Substitutions in a minibinder against a YaeF/Yiix family amidase

The target was a bacterial permuted papain-like amidase of the YaeF/Yiix C92 family.

Target sequence: MRKILIVMNIFWILTSLSCSRHTVPTTDPGRLRPGDLIFQKLNCGDLCRAIHRATRRKGVPEVSHVAVVESVEGRVVTLIEAYDRGVARVTLDDLARRTHGSDGPAWIAARLRPPHDALIPFFLHELAARMGRPYDRAFLPDNGAYYCSELISDALLSLGVHIFPRISMSFGQPGTWEYGVWEKYYRELDREVPQGEPGTNPTQLLSSPYLEILSSGKAQTDSR

Starting binder sequence: MFSFKELFKKFLKVLKLLFDFNSSDASSDGDVSFSFEVLKKFFKIFFDLFKEYKEEEKEEEEEK

Predicted starting complex, target first:
């Protein structure tokens, strides 16, 4: 019965190999393409935790930031984002260094599914046209500034594309810890929490049926 | 990063997307809204990107 056991082992090995390519996170930035979305879970203390709690969805990784691949030149990946300096360029390596990975990847890559992948040159053009605009600290629409997911949604809306629509924003329920973090945040801006106002968030975008999840990466180690 | 051939193919696919949406139920919330302003914007962007492609070709020639 040794011949039967050997054959069974060979079949097990072959089936294992054929299944592995759908579950392995890639750390190869060279497989990224212009227009890919890069999501990450930032570590910025209580505010980031409040974002994650207020926007989490069942079965969706917690994320608090999103950027777009503009170019891939060898191993250098350049992104467009709305972050603390406003709408600007950043490398994937620099973006990845922002995360203190607890259990998750430093970033998650996603790609527009056909036929919407045809929009990418036009989408990137609209992102570039917004370069230099300030960061939207108020998280409000139509104020001449952009927060991370707002940049993406508004660039597509300007093309008549509604795949990342504005939704009713949630800052958590009044009385929760996360809502209290937001009350403090907006008190410093001399504003009320804009609960229910139109907006977007990175988790909303990540959960979109218009995106295919490609891969995830670890925080890149500095060349040592 | 896009070649002209890739840009042109994508532009044709965008036009098809706009026209396919236009032939559907007007009351449906489509993922792309058609209007003359949207169409005009796509043409303007296409020509802007084409001009950038031509300028890149000129720069590559000068480097040689």
């Amino acid at each position: 019965m040794r011949k039967i056991l050997i054959v069974m082992n060979i079949f097990w090995i072959l089936t294992s190999l054929s299944c592995s390519r759908h579950t392995v996170p890639t750390t190869d930035p060279g497989r990224l393409r212009p227009g890919d979305l890069i999501f990450q879970k930032l570590n910025c203390g209580d505010l980031c935790r409040a974002i994650h709690r207020a926007t989490r969805r069942k079965g969706v990784p917690e994320v608090s930031h999103v950027a777009v691949v503009e170019s891939v030149e060898g191993r250098v990946v350049t992104l467009i984002e709305a972050y603390d300096r406003g709408v600007a360029r950043v490398t994937l390596d620099d973006l990845a260094r922002r995360t203190h990975g607890s259990d998750g990847p430093a970033w998650i890559a996603a790609r527009l599914r056909p036929p919407h992948d045809a929009l990418i040159p036009f989408f990137l053009h609209e992102l570039a046209a917004r370069m230099g605009r300030p960061y939207d600290r108020a998280f409000l629409p139509d104020n001449g500034a952009y927060y991370c997911s707002e940049l993406i949604s508004d660039a597509l809306l300007s093309l008549g594309v509604h795949i990342f629509p504005r939704i009713s924003m949630s800052f958590g329920q009044p009385g929760t810890w996360e809502y209290g973090v937001w009350e403090k945040y907006y008190r410093e801006l001399d504003r009320e929490v804009p609960q229910g106002e139109p907006g977007t968030n990175p988790t909303q975008l990540l959960s979109s049926p218009y995106l295919e999840i490609l891969s995830s990466g670890k925080a890149q180690t500095d060349s040592r | 990063m896009f070649s002209f051939k890739e840009l042109f193919k994508k532009f044709l696919k965008v036009l098809k997307l706009l026209f396919d949406f236009n032939s559907s139920d007007a009351s449906s919330d489509g993922d792309v809204s058609f209007s003359f302003e949207v169409l005009k914007k796509f043409f303007k962007i296409f020509f802007d990107l084409f001009k950038e492609y031509k300028e890149e070709e000129k720069e590559e020639e000068e480097e040689k």

All structures and changes in binding described here were predicted by computation, and none was checked experimentally.

Predicted engagement of the target by the K10A/K13N variant intensified. In the binder's first helix, Lys10 had lain against target Ala118 and Pro121, and Lys13 against Ala118. Ala10 kept the proline contact, while Asn13 only grazed Ala118. This nonpolar patch may suit shorter, uncharged side chains better than lysines. The variant became the best design so far.

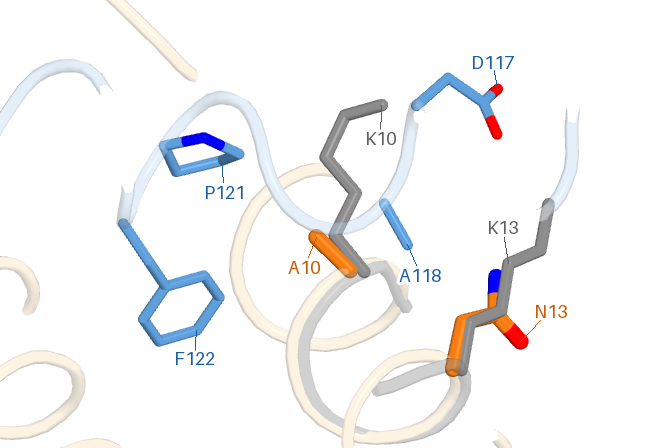
K10A/K13N near target Ala118 and Pro121, with old side chains in gray, new ones in orange and target residues in blue. The close-ups each come from a single predicted structure, whose polar contacts are dashed; the text counts only contacts that most of the models share.

Against the target, F11L/F42H made for a much worse predicted binder. Leu11 lost the contact Phe11 had made with target Phe122. In the second helix, His42 kept target Phe122 and Leu159 and hydrogen-bonded to the Leu159 backbone, but gave up Leu119. Thinning this hydrophobic cluster from both helices may have been costly. Both substitutions were dropped.

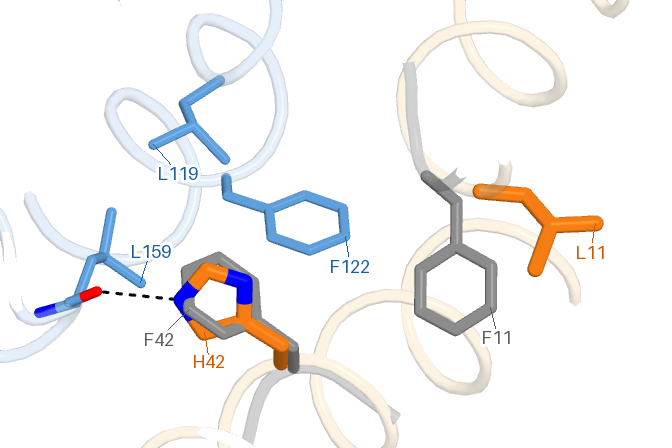
F11L/F42H near target Leu119, Phe122 and Leu159, with the old binder laid onto the new pose.

The N13T/F21D/F42H change seemed to hurt predicted binding badly and was discarded. Thr13 rested against target Ala118, and position 21 stayed off the interface. His42 again traded target Leu119 for the backbone hydrogen bond, and binder Val14 again lost Ala118. The polar histidine may have fitted poorly among the binder side chains then surrounding it.

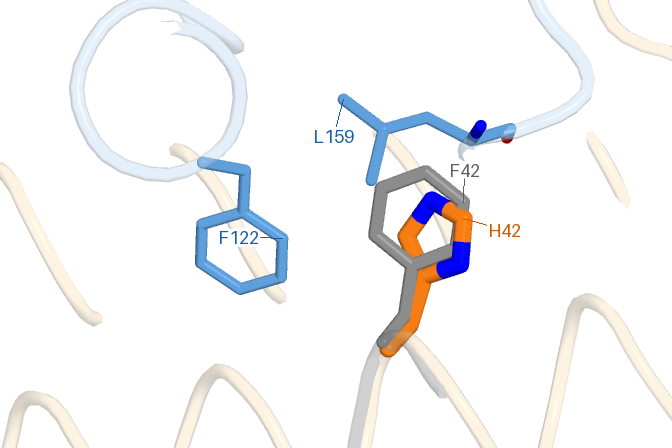
F42H near target Phe122 and Leu159, with the old binder laid onto the new pose.

Given G30S/F46S, the binder was expected to bind far worse, and neither substitution was kept. Before and after, loop position 30 only brushed target His162, and position 46 only brushed Phe122. Elsewhere, binder Phe2, Phe11 and Val14 lost contacts with target Ile120, Phe122 and Ala118, respectively. The large Phe46 may have braced its neighbors in a way that serine could not.

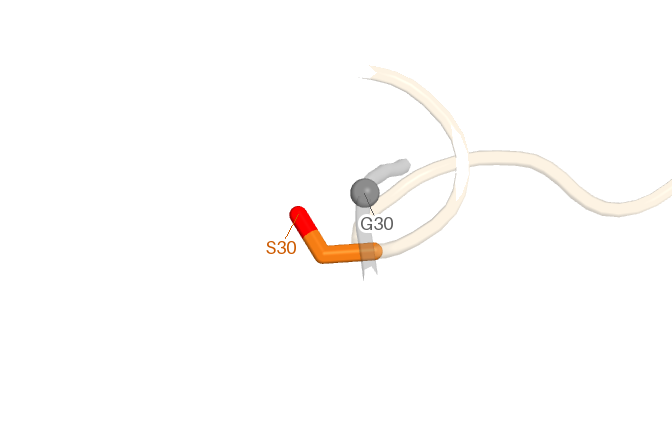
G30S, with no target residue close enough to be drawn.

Modelled engagement by the A10V/F11L variant waned sharply, so it was set aside. Val10 added target Phe122 to its Pro121 contact, but Leu11 lost Phe122, and binder Phe2, Leu7 and Val14 each gave up a contact. A branched residue next to a smaller one may have seated the first helix less well.

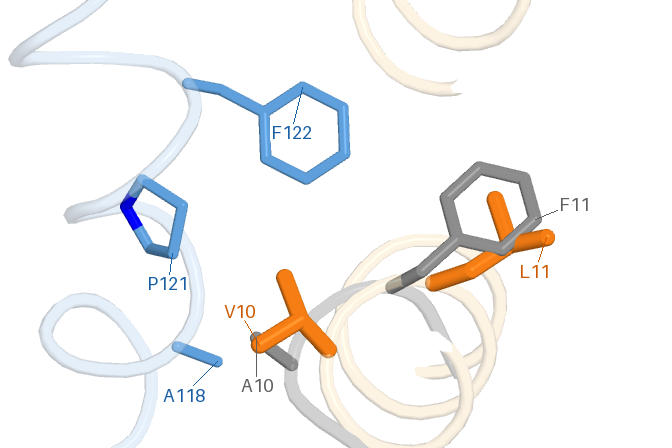
A10V/F11L near target Ala118, Pro121 and Phe122.

G30N/D31I made for an essentially unchanged predicted binder and was not adopted. Asn30 drifted from target His162. Ile31 could not make the hydrogen bonds from Asp31 to target His116 and Tyr210, yet it still lay against those residues and Ile163 and kept the backbone hydrogen bond with His162. The aspartate's polar contacts therefore appeared dispensable.

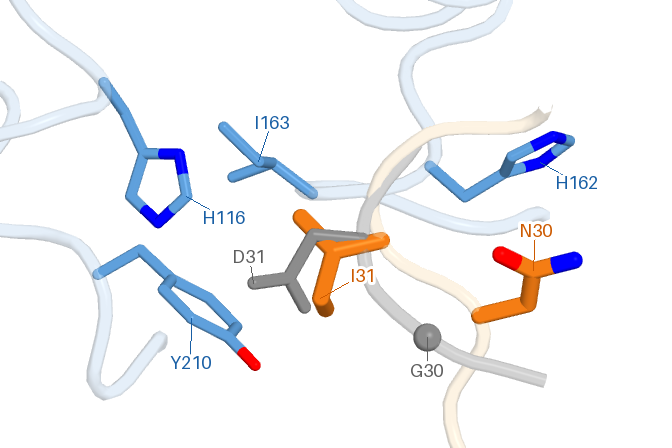
G30N/D31I near target His116, His162, Ile163 and Tyr210.

The N13T/V14G/F42H change seemed to help predicted binding. Thr13 reached target Pro115 as well as Ala118, and His42 formed its hydrogen bond to the Leu159 backbone. Val14 had touched target Ala118, Leu119 and Phe122, whereas Gly14 just skimmed Leu119. The binder settled into a different position, bringing its Lys9 onto Ala118 and its Ala10 and Phe46 onto Phe122, while Asp31 lost its hydrogen bonds to target His162 and Tyr210.

Since both earlier His42 variants had kept Val14, removing that side chain may have allowed an arrangement that suited the histidine, although no variant isolated the effect. All three substitutions were carried forward in the best design so far.

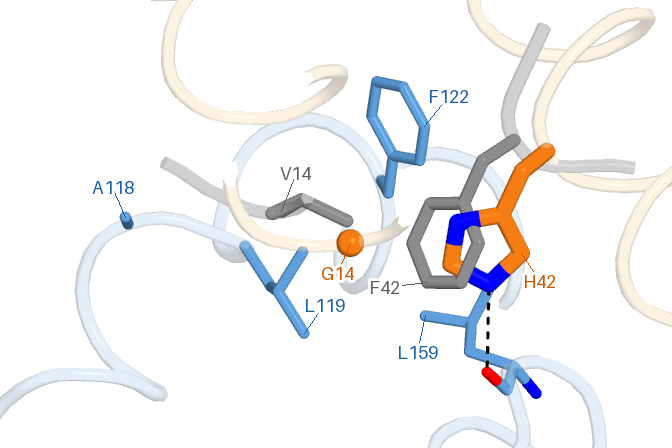
V14G/F42H near target Ala118, Leu119, Phe122 and Leu159.

With V38L/F46Y, the binder was expected to bind about as before, so neither substitution was retained. Leu38 kept the valine's contact with target Leu159 and extended to Gly160, while Tyr46 loosened its hold on Phe122. A small gain and a small loss may have cancelled.

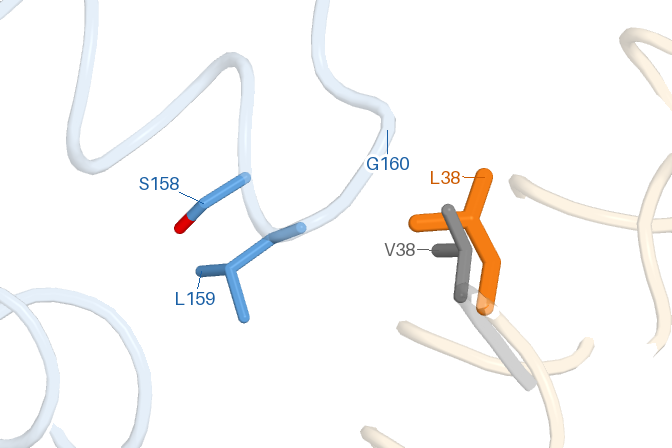
V38L near target Ser158, Leu159 and Gly160.

Predicted engagement by the F36I/V38L/F46Y variant persisted largely unchanged, and it too was left behind. Leu38 and Tyr46 behaved as before, and neither residue at position 36 made lasting contact with the target, which probably explains why adding F36I mattered little.

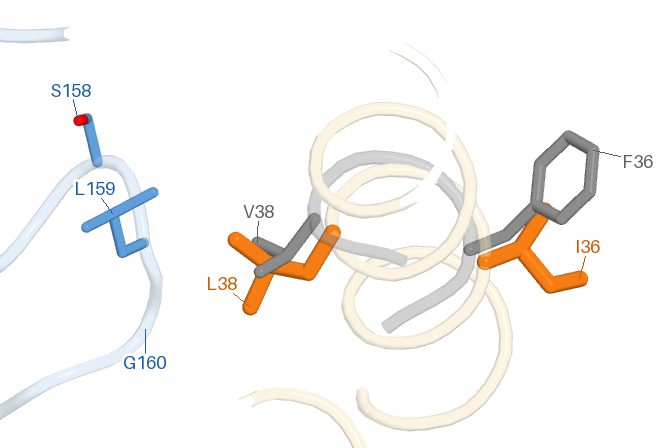
F36I/V38L, with target Ser158, Leu159 and Gly160.

F11L/F21D made for a predicted binder much like the best design so far, which stayed in place. Leu11 kept only a faint contact with target Phe122, and Asp21 remained off the interface. Both substitutions had appeared in much poorer variants, so their earlier cost, if any, apparently depended on the surrounding residues.

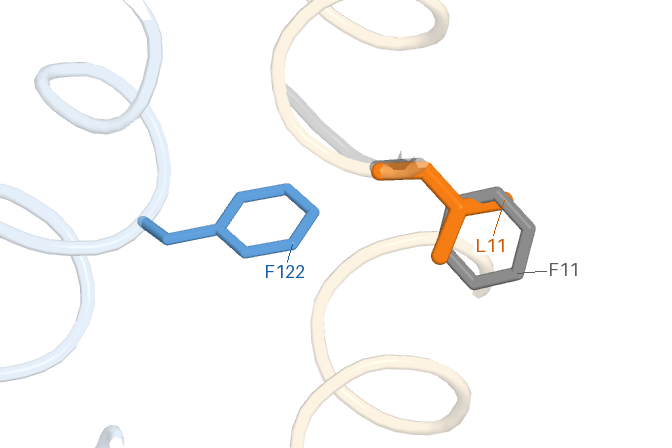
F11L near target Phe122.

The K5E/L7I/V38L change seemed to do little to predicted binding and was not kept. The charge reversal at position 5 lay outside the interface. Ile7 gave up the leucine's contact with target Pro121 and only brushed Phe122, while Leu38 again reached Gly160. Binder Asp48 gained a hydrogen bond to target His125 as Phe46 lost Phe122, perhaps an even exchange.

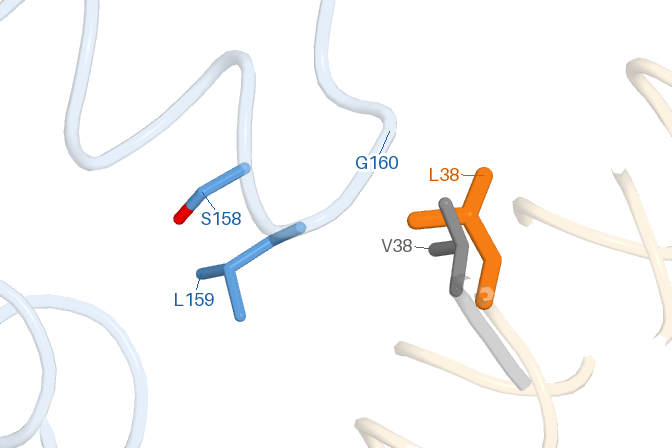
V38L near target Ser158, Leu159 and Gly160.

Given F2M/G14A, the binder was expected to bind much worse. Phe2, in the N-terminal loop, had covered target Ile120, Pro121 and Leu124, but Met2 held only Pro121. Ala14 lightly touched target Leu119 and Phe122, and binder Leu7, Lys9 and Thr13 all lost contacts. The missing ring, the added methyl group or both may have unseated the first helix. The variant was discarded.

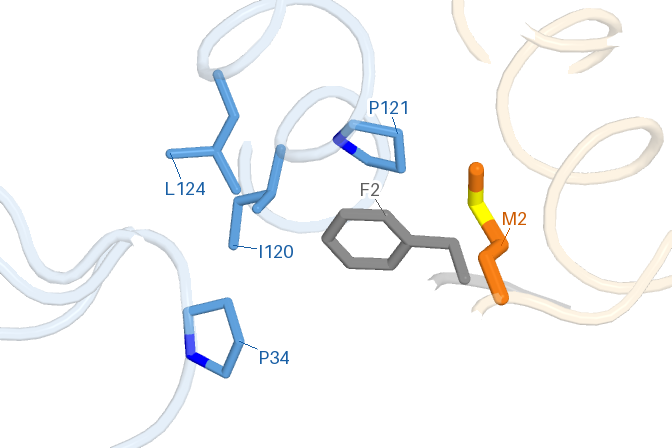
F2M near target Ile120, Pro121 and Leu124.

Computed engagement by the F2Y/E6W/I45V variant waned, and it was dropped. Tyr2 also held only target Pro121, perhaps because its hydroxyl suited the nonpolar patch poorly. Trp6 lost the glutamate's slight contact with that proline. Val45 kept target Phe122 and His125 but, being shorter than isoleucine, no longer reached Glu126.

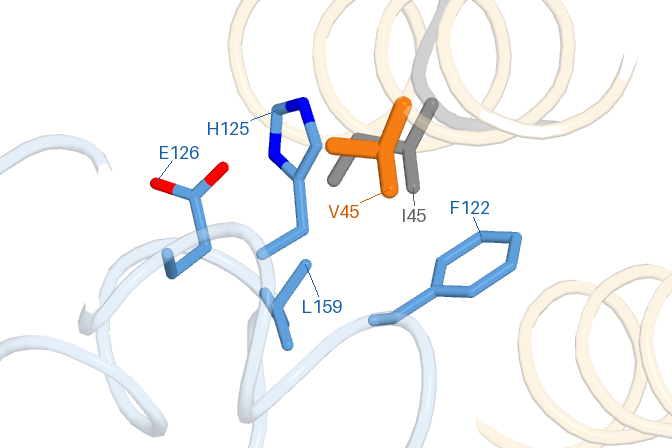
I45V near target Phe122, His125 and Glu126.

K9R/K41R made for a roughly unchanged predicted binder and was not taken forward. Arg9 kept target Ala118 and added a salt bridge with Asp117. Arg41 lost the lysine's salt bridge with target Glu126, but also escaped the like charge of Arg130 and hydrogen-bonded to the Ser158 backbone. These electrostatic changes may have balanced out.

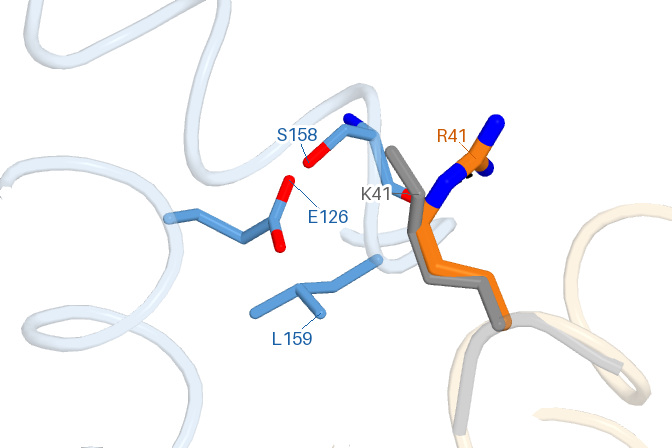
K41R near target Glu126, Ser158 and Leu159.

The E6D/F11W/L49R change seemed to hurt predicted binding severely and was rejected. The variant could not be placed reliably on the target, so its contacts offered no explanation. Glu6 had only grazed target Pro121, but Phe11 had met Phe122, and Leu49 had covered Pro121, Phe122 and His125. Added bulk and charge may have been hard to accommodate there.

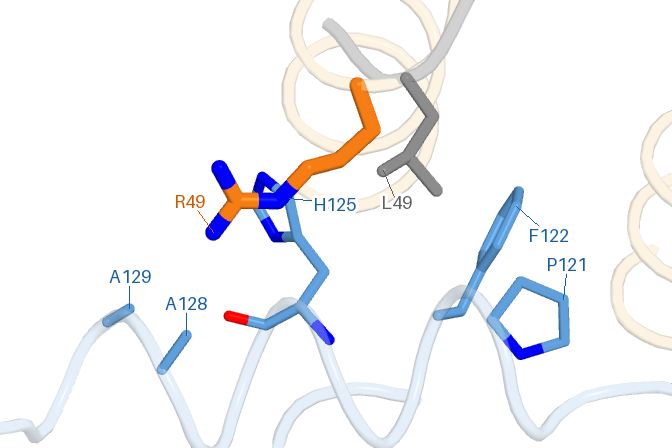
L49R near target Pro121, Phe122 and His125, with the variant laid onto the earlier design's pose.

With F2D/K9W/L49T, the binder was expected to bind far worse, and the variant was abandoned. Asp2 left the hydrophobic patch entirely, Thr49 kept only a glancing contact with target His125, and Trp9 moved from target Ala118 to Thr15. The binder repositioned and regained backbone hydrogen bonds with target Gly160 and His162, which apparently could not offset the lost nonpolar packing.

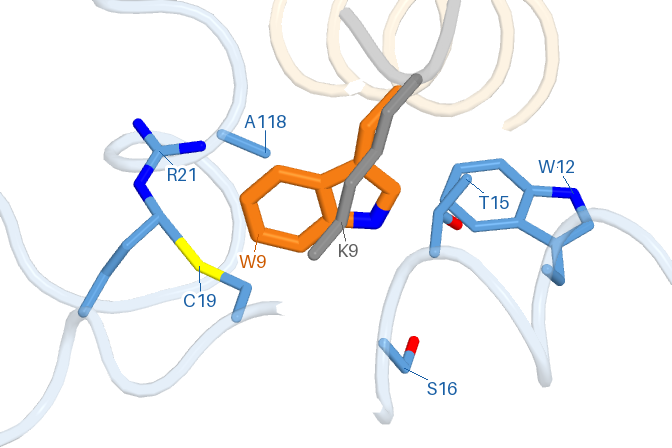
K9W near target Trp12, Thr15 and Ala118, with the old binder laid onto the new pose.

Predicted engagement by the K41I/L49W variant waned, so it was not kept. Ile41 still touched target Ser158 but could not form the salt bridge with Glu126. Trp49 retained target His125 while losing Pro121 and Phe122, and the binder again moved on the target. The indole may have been too large for the space leucine had filled.

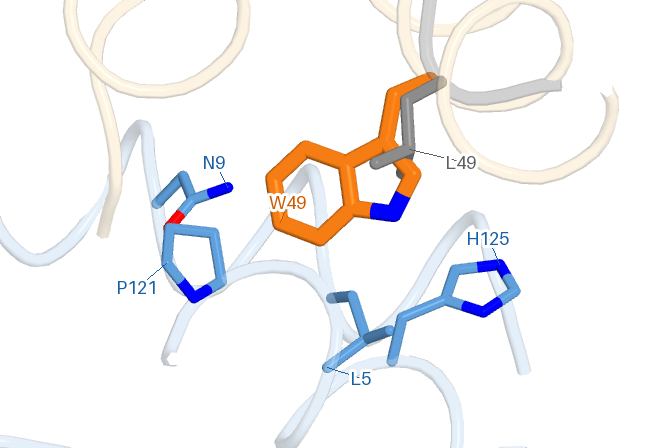
L49W near target Pro121 and His125, with the old binder laid onto the new pose.

The best design overall carried K10A/K13T/V14G/F42H relative to the start. It was predicted to bind better than the starting binder, with a confidently modelled interface.

Final binder sequence: MFSFKELFKAFLTGLKLLFDFNSSDASSDGDVSFSFEVLKKHFKIFFDLFKEYKEEEKEEEEEK

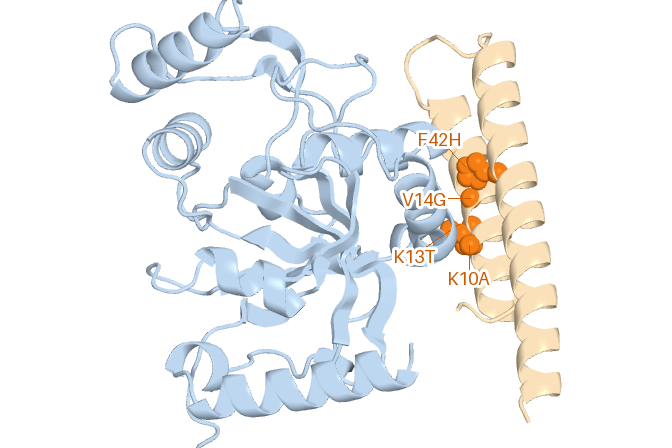
The final complex, with the target in pale blue, the binder in pale orange and side chains that differ from the start as orange spheres.

The predictions favored a binder that covered the target's largely nonpolar helical surface around Pro121 and Phe122. Binder Phe2 spanned Ile120, Pro121 and Leu124, Leu49 spanned Pro121, Phe122 and His125, and Ile45 ran from Phe122 to Glu126, with hydrophobic support from Leu7, Phe11, Leu17, Val38 and Phe46. Along the first helix, the favored residues were small and uncharged: Ala10, Thr13 and Gly14. His42, hydrogen-bonded to the target's Leu159 backbone, was favored only alongside Gly14. Lysine or arginine served at positions 9 and 41, and variants with Leu11, Leu38 or Tyr46 could match the final design.

The predictions argued against replacing Phe2 or Leu49, pairing His42 with Val14, or putting serine at position 46. Because every variant combined substitutions, these preferences describe combinations more securely than single residues.